# Substitutions in a nanobody against an Ornithobacterium lipocalin-like protein

The target is a lipocalin-like domain-containing protein from Ornithobacterium.

Target sequence: MKKVLLLMLSVAFFASCSPTQNAAKQSAKDFRGDWTLTSVTPREAGIQITSLFNQAPQSCFVGSSWHLVANNNSGNYIFNNVSCSSEPNKINWHMTNENGVNYFWFKRIAAGEKAKNVLTGYKLKVENISDYQAHLSQEVPVGNQKTIIDYYFTKTSK

Starting nanobody, numbered sequentially along the chain: EVQLVESGGGVVQPGGSLRLSCAASGFIIRSNNMYWYRQAAGIERELIASIIDHGAISYVKSVKGRFTISRDNSENTMYLQMNSLRAEDTGLYYCAKRPPLRELNRSLSREDRYYWGQGTLVTVSS

In silico complex, binder last:
Amino acid sequence: MKKVLLLMLSVAFFASCSPTQNAAKQSAKDFRGDWTLTSVTPREAGIQITSLFNQAPQSCFVGSSWHLVANNNSGNYIFNNVSCSSEPNKINWHMTNENGVNYFWFKRIAAGEKAKNVLTGYKLKVENISDYQAHLSQEVPVGNQKTIIDYYFTKTSK
Amino acid sequence: EVQLVESGGGVVQPGGSLRLSCAASGFIIRSNNMYWYRQAAGIERELIASIIDHGAISYVKSVKGRFTISRDNSENTMYLQMNSLRAEDTGLYYCAKRPPLRELNRSLSREDRYYWGQGTLVTVSS
Repeated sequence: MKKVLLLMLSVAFFASCSPTQNAAKQSAKDFRGDWTLTSVTPREAGIQITSLFNQAPQSCFVGSSWHLVANNNSGNYIFNNVSCSSEPNKINWHMTNENGVNYFWFKRIAAGEKAKNVLTGYKLKVENISDYQAHLSQEVPVGNQKTIIDYYFTKTSK
Repeated sequence: EVQLVESGGGVVQPGGSLRLSCAASGFIIRSNNMYWYRQAAGIERELIASIIDHGAISYVKSVKGRFTISRDNSENTMYLQMNSLRAEDTGLYYCAKRPPLRELNRSLSREDRYYWGQGTLVTVSS
């Protein structure tokens, strides 16, 4: 009886070797590099998105270029639509794993601002990722309802 | 060395057409976001059209429906087909490429963030 309990405790120690931290680290490696946000689509038809990430309309984000650096959690994105700001947006980003689901977190860093002092950020669920595409989603409130916005990133062609 | 060479400018009557070319060297045009700017006398350069990686295209309102941006990846060349030209389209036309995203800096001026050609002059007059 006590020897079986000791064995179960040993298995529990092995099981506590941070599988969520390892999954988040691996997911961060998958996201490093250059991406184009090729599609931003509400799942529910008829939803108008007037502002994404408290910054700009959907039309600014479609076609935007994203640069993600995994080893220091830095990056930037830039709008490519001629009607939108051409200023680069510095970001800090990281991955978490929560109950087997990976999440991409990012926040904008203003000029002269330290990442640790930025309290506003955005959480995107990782639906799928491959060498060439990433599908992320975000649950957002629209009036009294919630809707899901799907984001499709494509790895920049080489 | 990145180089951009515009050509195809000239003198044309209102309502006429011109096709501008932007020959690129030192990089692959297909893998890069490319831009057309124009500059009238005494005015800052105006972004008028873009074509991005994966083929999405945008135009400013004043040229939408009249101008068409395209590229030929086998010739490493971008084009601007300009139809229904107006006097206000007169100016020096530039193609442009941004440096790699990692080199972008908010403190740089807009002109310092791009690689530019030398421009091709378009004159629309009666």

Every structure and outcome here is a computational prediction, with nothing measured in the lab.

## Round 1: R113->K

Should R113->K be adopted, the target is predicted to be held more weakly. In the starting design, R113 in CDR3 forms a salt bridge with target E87, whereas the lysine variant cannot be placed reliably on the target. Lysine keeps the positive charge, so charge alone is apparently not enough here. The starting design remains the incumbent.

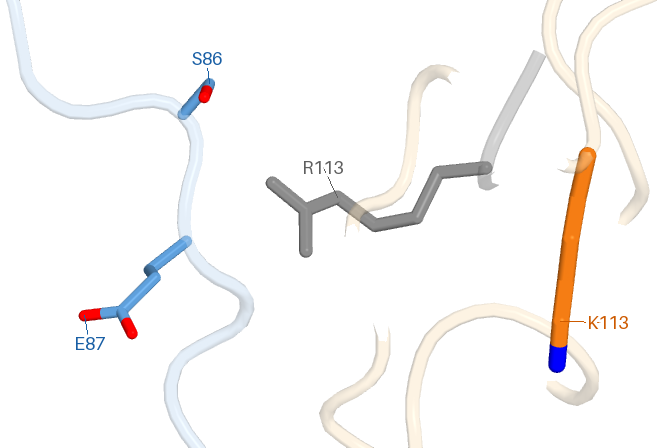
R113->K near target S86 and E87, with the old side chain gray, the new one orange and target residues blue. The close-ups each come from a single predicted structure, whose polar contacts are dashed; the text goes by what most predictions agree on, which may be fewer bonds.

## Round 2: S58->W

Computed binding strength for the S58->W variant is lower than for the incumbent. S58 in CDR2 lies against the target loop at N81 and V82 and hydrogen-bonds to the V82 backbone. The variant has no trustworthy binding geometry, but an indole is probably too large for a spot where a small hydroxyl approaches the main chain.

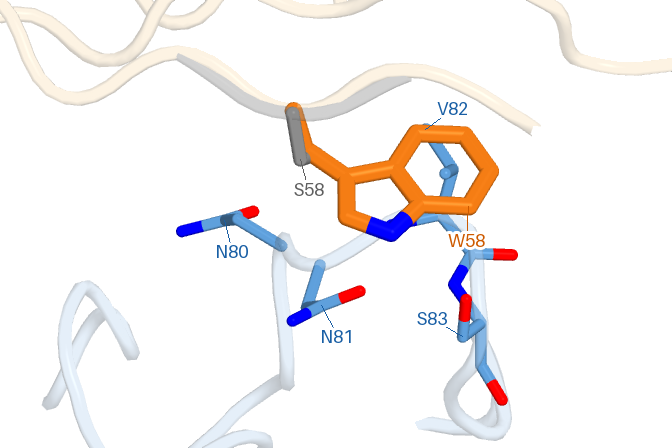
S58->W laid onto the incumbent's pose, with target N80, N81, V82 and S83.

## Round 3: D53->S

Following D53->S, predicted affinity decreases relative to the incumbent. This CDR2 aspartate hydrogen-bonds to the backbone of target S157. With serine the arrangement of the complex is uncertain, so I can only suggest that the shorter side chain reaches the target less well.

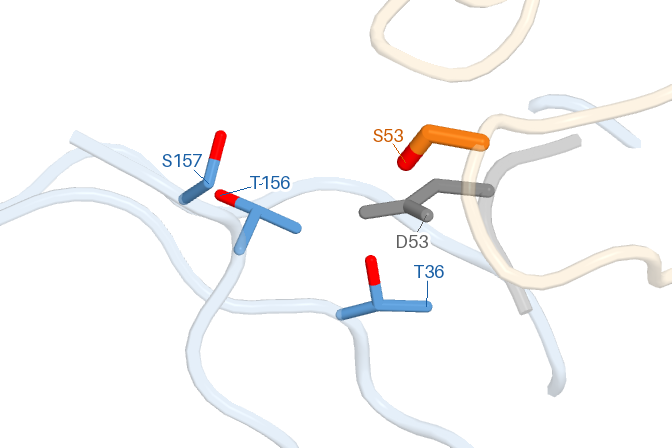
D53->S beside target T36, T156 and S157.

## Round 4: I52->T

I52->T makes modelled binding stronger, and the variant becomes the incumbent. I52 in CDR2 rests on target G63 and N80, and threonine keeps the N80 contact. Around it, binder N33 now touches target N80, binder D53 hydrogen-bonds to target T36, and binder R98 to the target F79 backbone. Binder H54 gives up its bond to the target K155 backbone. The smaller, more polar side chain may let its neighbours settle against the surface.

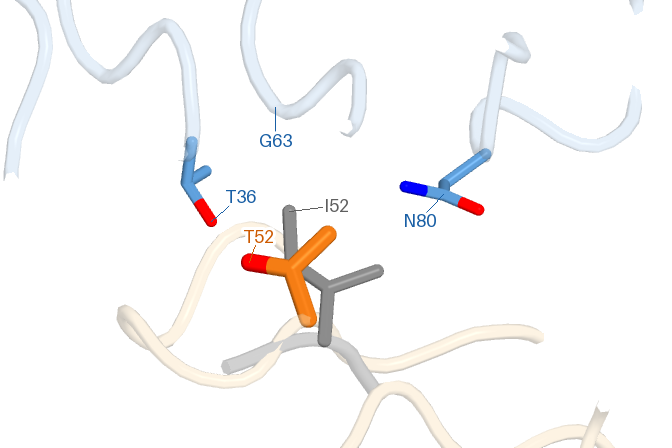
I52->T with target T36, G63 and N80.

## Round 5: L101->Y

In the L101->Y variant, recognition of the target is predicted to be far poorer. L101 in CDR3 lies across the target strand at S65, W66 and H67, while its backbone hydrogen-bonds to target N76. No convincing complex emerges with tyrosine. Its longer, rigid ring may not fit without displacing that backbone.

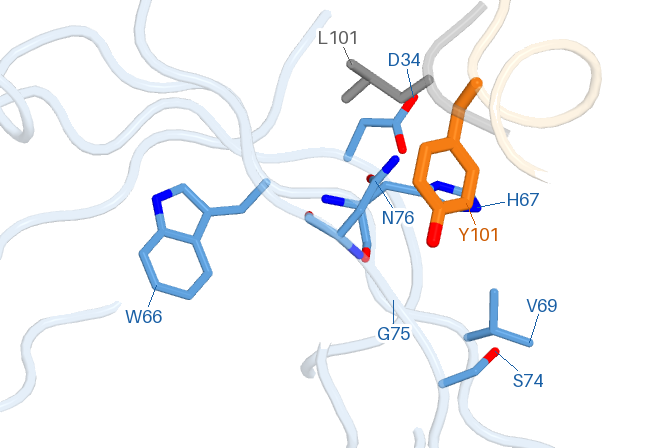
L101->Y superposed on the incumbent's pose, near target D34, W66, H67 and N76.

## Round 6: S58->V/R98->Y/R102->N

With S58->V/R98->Y/R102->N, the target is expected to be held much more weakly. Valine removes the hydroxyl that bonds to the target V82 backbone. In CDR3, R98 had contacted target I78 and hydrogen-bonded to N80 and the F79 backbone, while R102 had leaned on target H67. The variant's placement is unreliable, and the loss cannot be assigned to any one substitution.

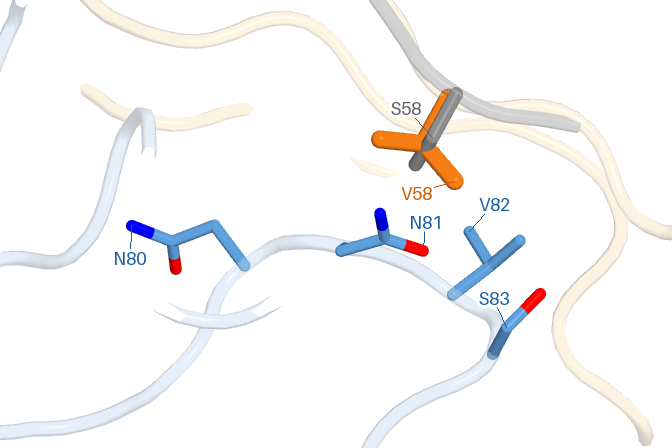
S58->V laid onto the incumbent's pose, beside target N80 through S83.

## Round 7: T52->H

Predicted binding strength for the T52->H variant falls far below the incumbent's. T52 sits against target N80, and the histidine variant gives no dependable contacts to compare. Since threonine also outperforms isoleucine, the likeliest reading is that there is little room here.

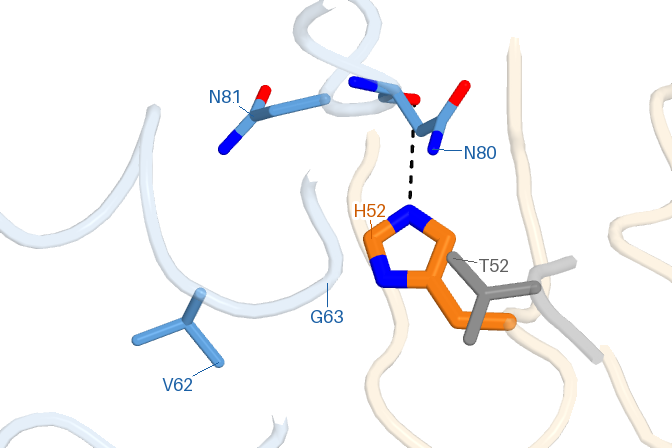
T52->H with target V62, G63, N80 and N81.

## Round 8: N33->G

After N33->G, computed affinity drops sharply from that of the incumbent. N33 in CDR1 hydrogen-bonds to target S65 and touches N80. Glycine has no side chain for either job and may also loosen the backbone, though the modelled complex is too uncertain to separate these effects.

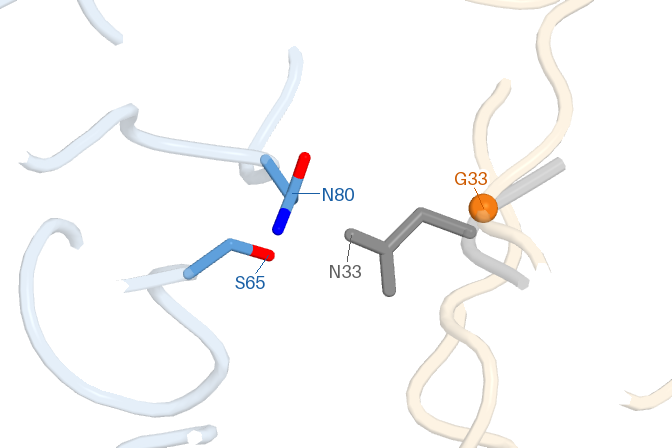
N33->G near target S65 and N80.

## Round 9: L104->W

L104->W makes predicted binding weaker. L104 in CDR3 meets target P88 in the starting complex, a nonpolar contact with a loop proline. Tryptophan often stacks well on proline, but this variant finds no well-defined position on the target, perhaps because CDR3 cannot accommodate the larger ring.

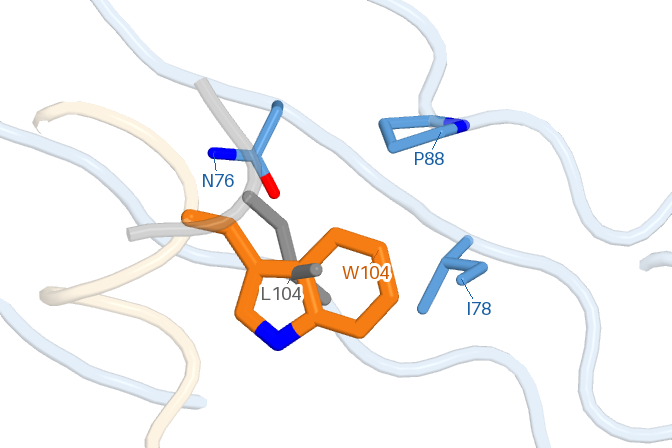
L104->W with target N76, I78 and P88.

## Round 10: H54->N/A56->L/R113->M

In the H54->N/A56->L/R113->M variant, modelled recognition of the target is better, and all three substitutions pass into the incumbent. In CDR2, N54 stays against target T36 and T38, without the histidine's T154 contact or its hydrogen bond to T36. L56 reaches target T38, where alanine had no consistent partner. M113 loses the salt bridge to target E87 but keeps a contact with P88.

Elsewhere, binder S58 gains a hydrogen bond to target N81, and binder L101 touches target I78. Binder R98 trades its bonds to target F79 and N80 for one to the S86 backbone, and binder N33 leaves target N80. Added nonpolar contact may explain the gain, but no single substitution can be credited.

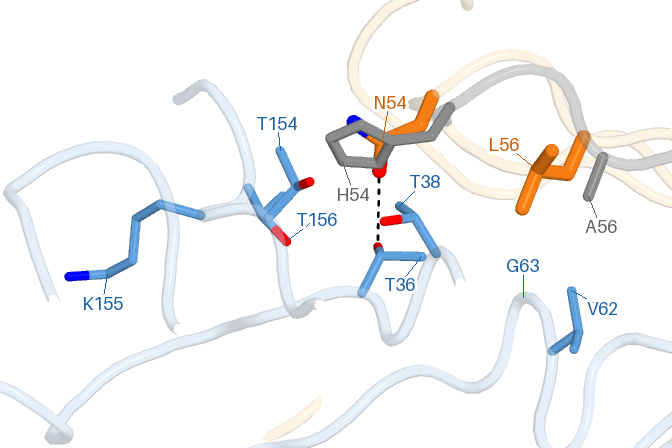
H54->N and A56->L near target T36, T38, V62 and T154.

## Round 11: N54->G

Should N54->G be adopted, the expected hold on the target is weaker. N54 covers T36 and T38 on a target strand, and glycine makes no lasting contact. Binder L56 moves from target T38 to V62, binder T52 loses target G63, and binder D53 loses its hydrogen bond to target T36. A side chain at 54 appears to help keep this stretch of CDR2 in register.

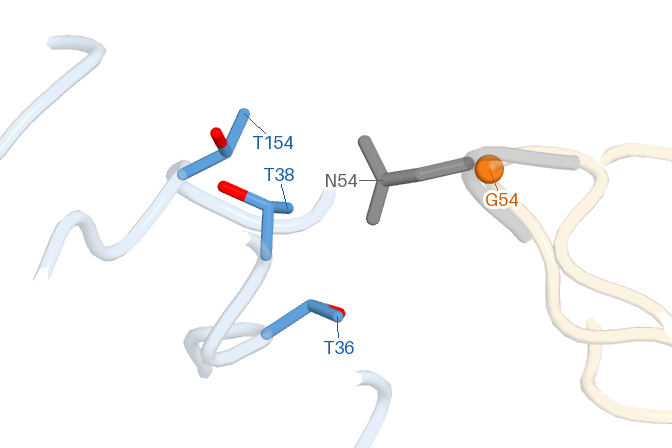
N54->G with target T36, T38 and T154.

## Round 12: R98->M/R102->T/N105->L

Computed binding strength for R98->M/R102->T/N105->L is far lower than for the incumbent. These CDR3 residues all engage the target: R98 at I78 and the S86 backbone, R102 at H67, and N105 through a hydrogen bond to N76. The variant removes two positive charges and several hydrogen-bond donors. It yields no credible complex, so which loss matters most is unresolved.

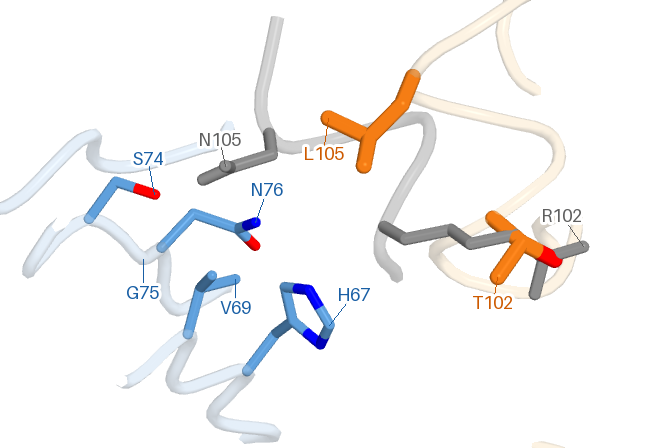
N105->L and R102->T superposed on the incumbent's pose, with target H67, S74, G75 and N76.

## Round 13: M113->Q

With the incumbent as reference, predicted affinity decreases following M113->Q. Methionine lies against target P88, whereas glutamine has no stable partner. Binder S58 also loses its hydrogen bond to target N81 and its packing against V82, and binder R98 its bond to the target S86 backbone. The two side chains are similar in length, which suggests that nonpolar character is what suits the proline.

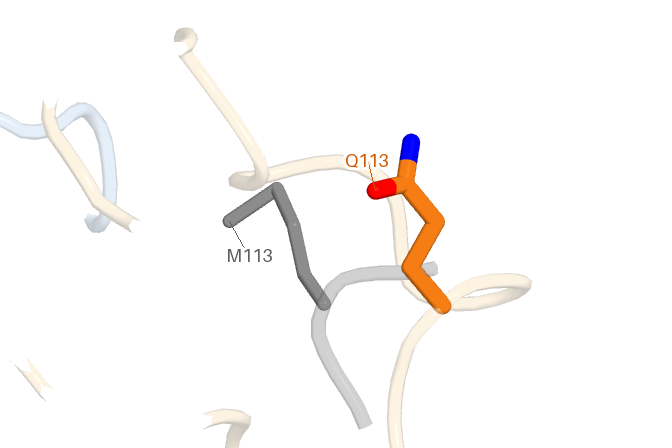
M113->Q with the incumbent laid onto the variant's pose, and no target residue near enough to draw.

## Round 14: D53->L

D53->L makes computed binding stronger and is carried into the incumbent. D53 hydrogen-bonds to target T36 and T156 and also rests against T156. Leucine keeps only the packing, and binder L56 loses its contact with target T38, so the contacts alone do not explain the gain. Possibly leucine covers the threonine without the cost of desolvating a carboxylate, while the serine of round 3 is too small to do so.

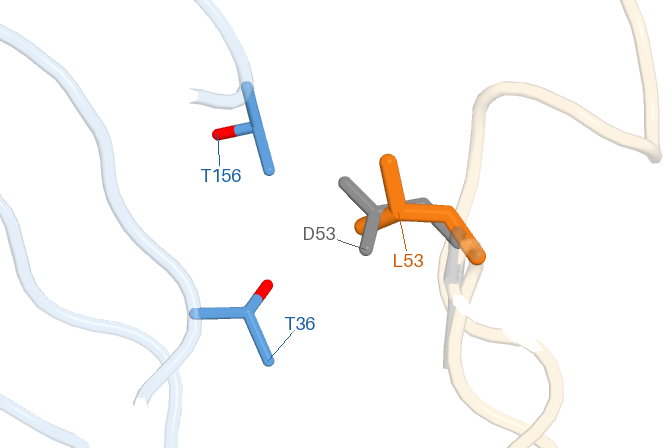
D53->L beside target T36 and T156.

## Round 15: N33->L/S58->F/L101->N

In the N33->L/S58->F/L101->N variant, predicted recognition is much poorer. Binder N33 and S58 had hydrogen-bonded to target S65 and the V82 backbone, respectively, which their nonpolar replacements cannot do. Binder L101 had nestled among target D34, S65, H67 and I78, and now becomes polar. Each change is plausibly harmful, but without a reliable geometry I cannot rank them.

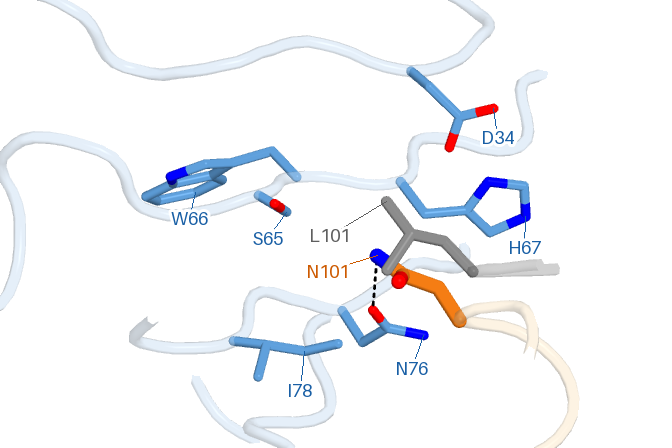
L101->N among target D34, S65, H67, N76 and I78.

## Round 16: S58->N

With S58->N, the target is predicted to be held far more weakly. Asparagine still lies against target N81 and V82, but the hydrogen bond to the V82 backbone is gone. Taken with round 2, this suggests that the position depends on serine's short, precisely placed hydroxyl, which even another polar side chain may fail to mimic.

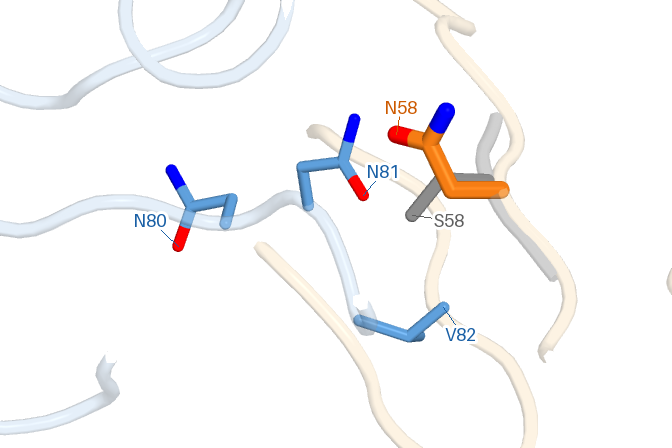
S58->N with target N80, N81 and V82.

## Round 17: N33->Y/Y35->T/N105->L

Modelled binding strength for N33->Y/Y35->T/N105->L is far below the incumbent's. Position 33 exchanges its hydrogen bond to target S65 for packing against N80 and a bond to that residue's backbone. Binder Y35 had hydrogen-bonded to target N80, whereas T35 makes no persistent contact. Binder N105 had touched target H67 and G75 and bonded to S74 and the G75 backbone; leucine instead meets N76 and P88.

The nanobody shifts on the target. Its R98 bonds to target N80 but leaves I78, its L101 picks up target W66 and N76, and its T52 loses target G63 and N80. The new contacts apparently fail to compensate, though the individual substitutions cannot be disentangled.

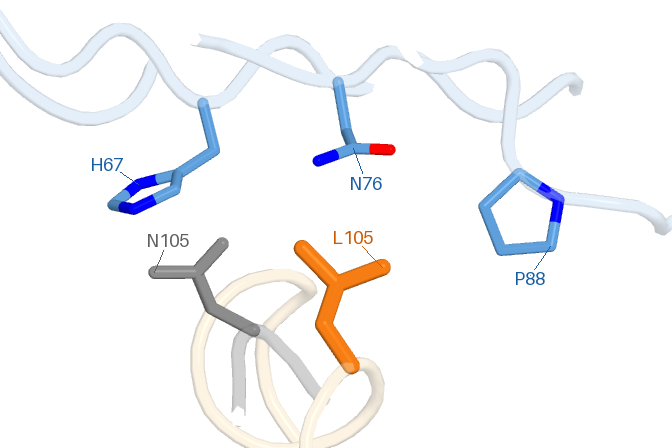
N105->L with the incumbent laid onto the variant's pose, near target H67, N76 and P88.

## The final design and what the target wants

The best design in the series is the incumbent from round 14, carrying I52->T/D53->L/H54->N/A56->L/R113->M. It is predicted to bind far better than the starting nanobody, and its interface is modelled with moderate confidence.

Final sequence: EVQLVESGGGVVQPGGSLRLSCAASGFIIRSNNMYWYRQAAGIERELIASITLNGLISYVKSVKGRFTISRDNSENTMYLQMNSLRAEDTGLYYCAKRPPLRELNRSLSREDMYYWGQGTLVTVSS

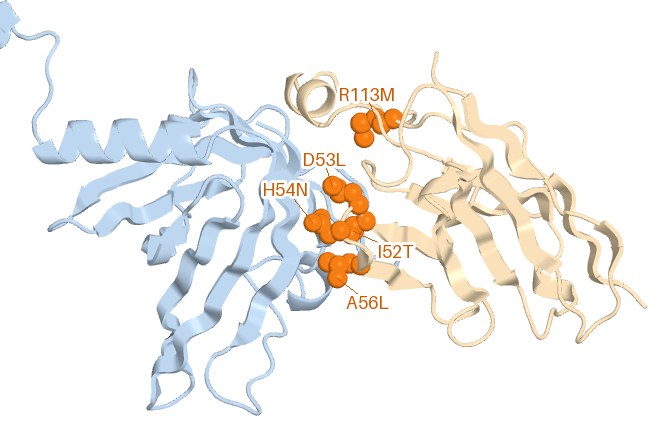
The final complex, with the target pale blue, the nanobody pale orange and side chains that differ from the start as orange spheres.

The predictions favor a close polar fit around the target's N80 to V82 loop. Binder Y35 hydrogen-bonds to target N80, binder S50 and S58 engage the loop backbone, and framework L47 and V60 give target V82 a nonpolar surface. Serine is preferred at binder position 58, a small threonine at 52, and asparagine at 33, where it bonds to target S65.

Over the target's strand threonines, the predictions favor leucine at 53 against T156 and a side chain such as asparagine at 54 against T36 and T38. Leucine at 56 is retained, but it is never tested alone and has no steady contact in the final complex.

In CDR3, they favor leucine at 101 against target S65, H67 and I78, methionine over glutamine at 113 beside target P88, and leucine over tryptophan at 104. Binder R98, R102 and N105 all contact the target and look worth keeping, although they are only changed in combinations.

The changes to avoid, on these predictions, are added bulk at 52, 58, 101 and 104, glycine at 33 or 54, and shortening 53 to serine.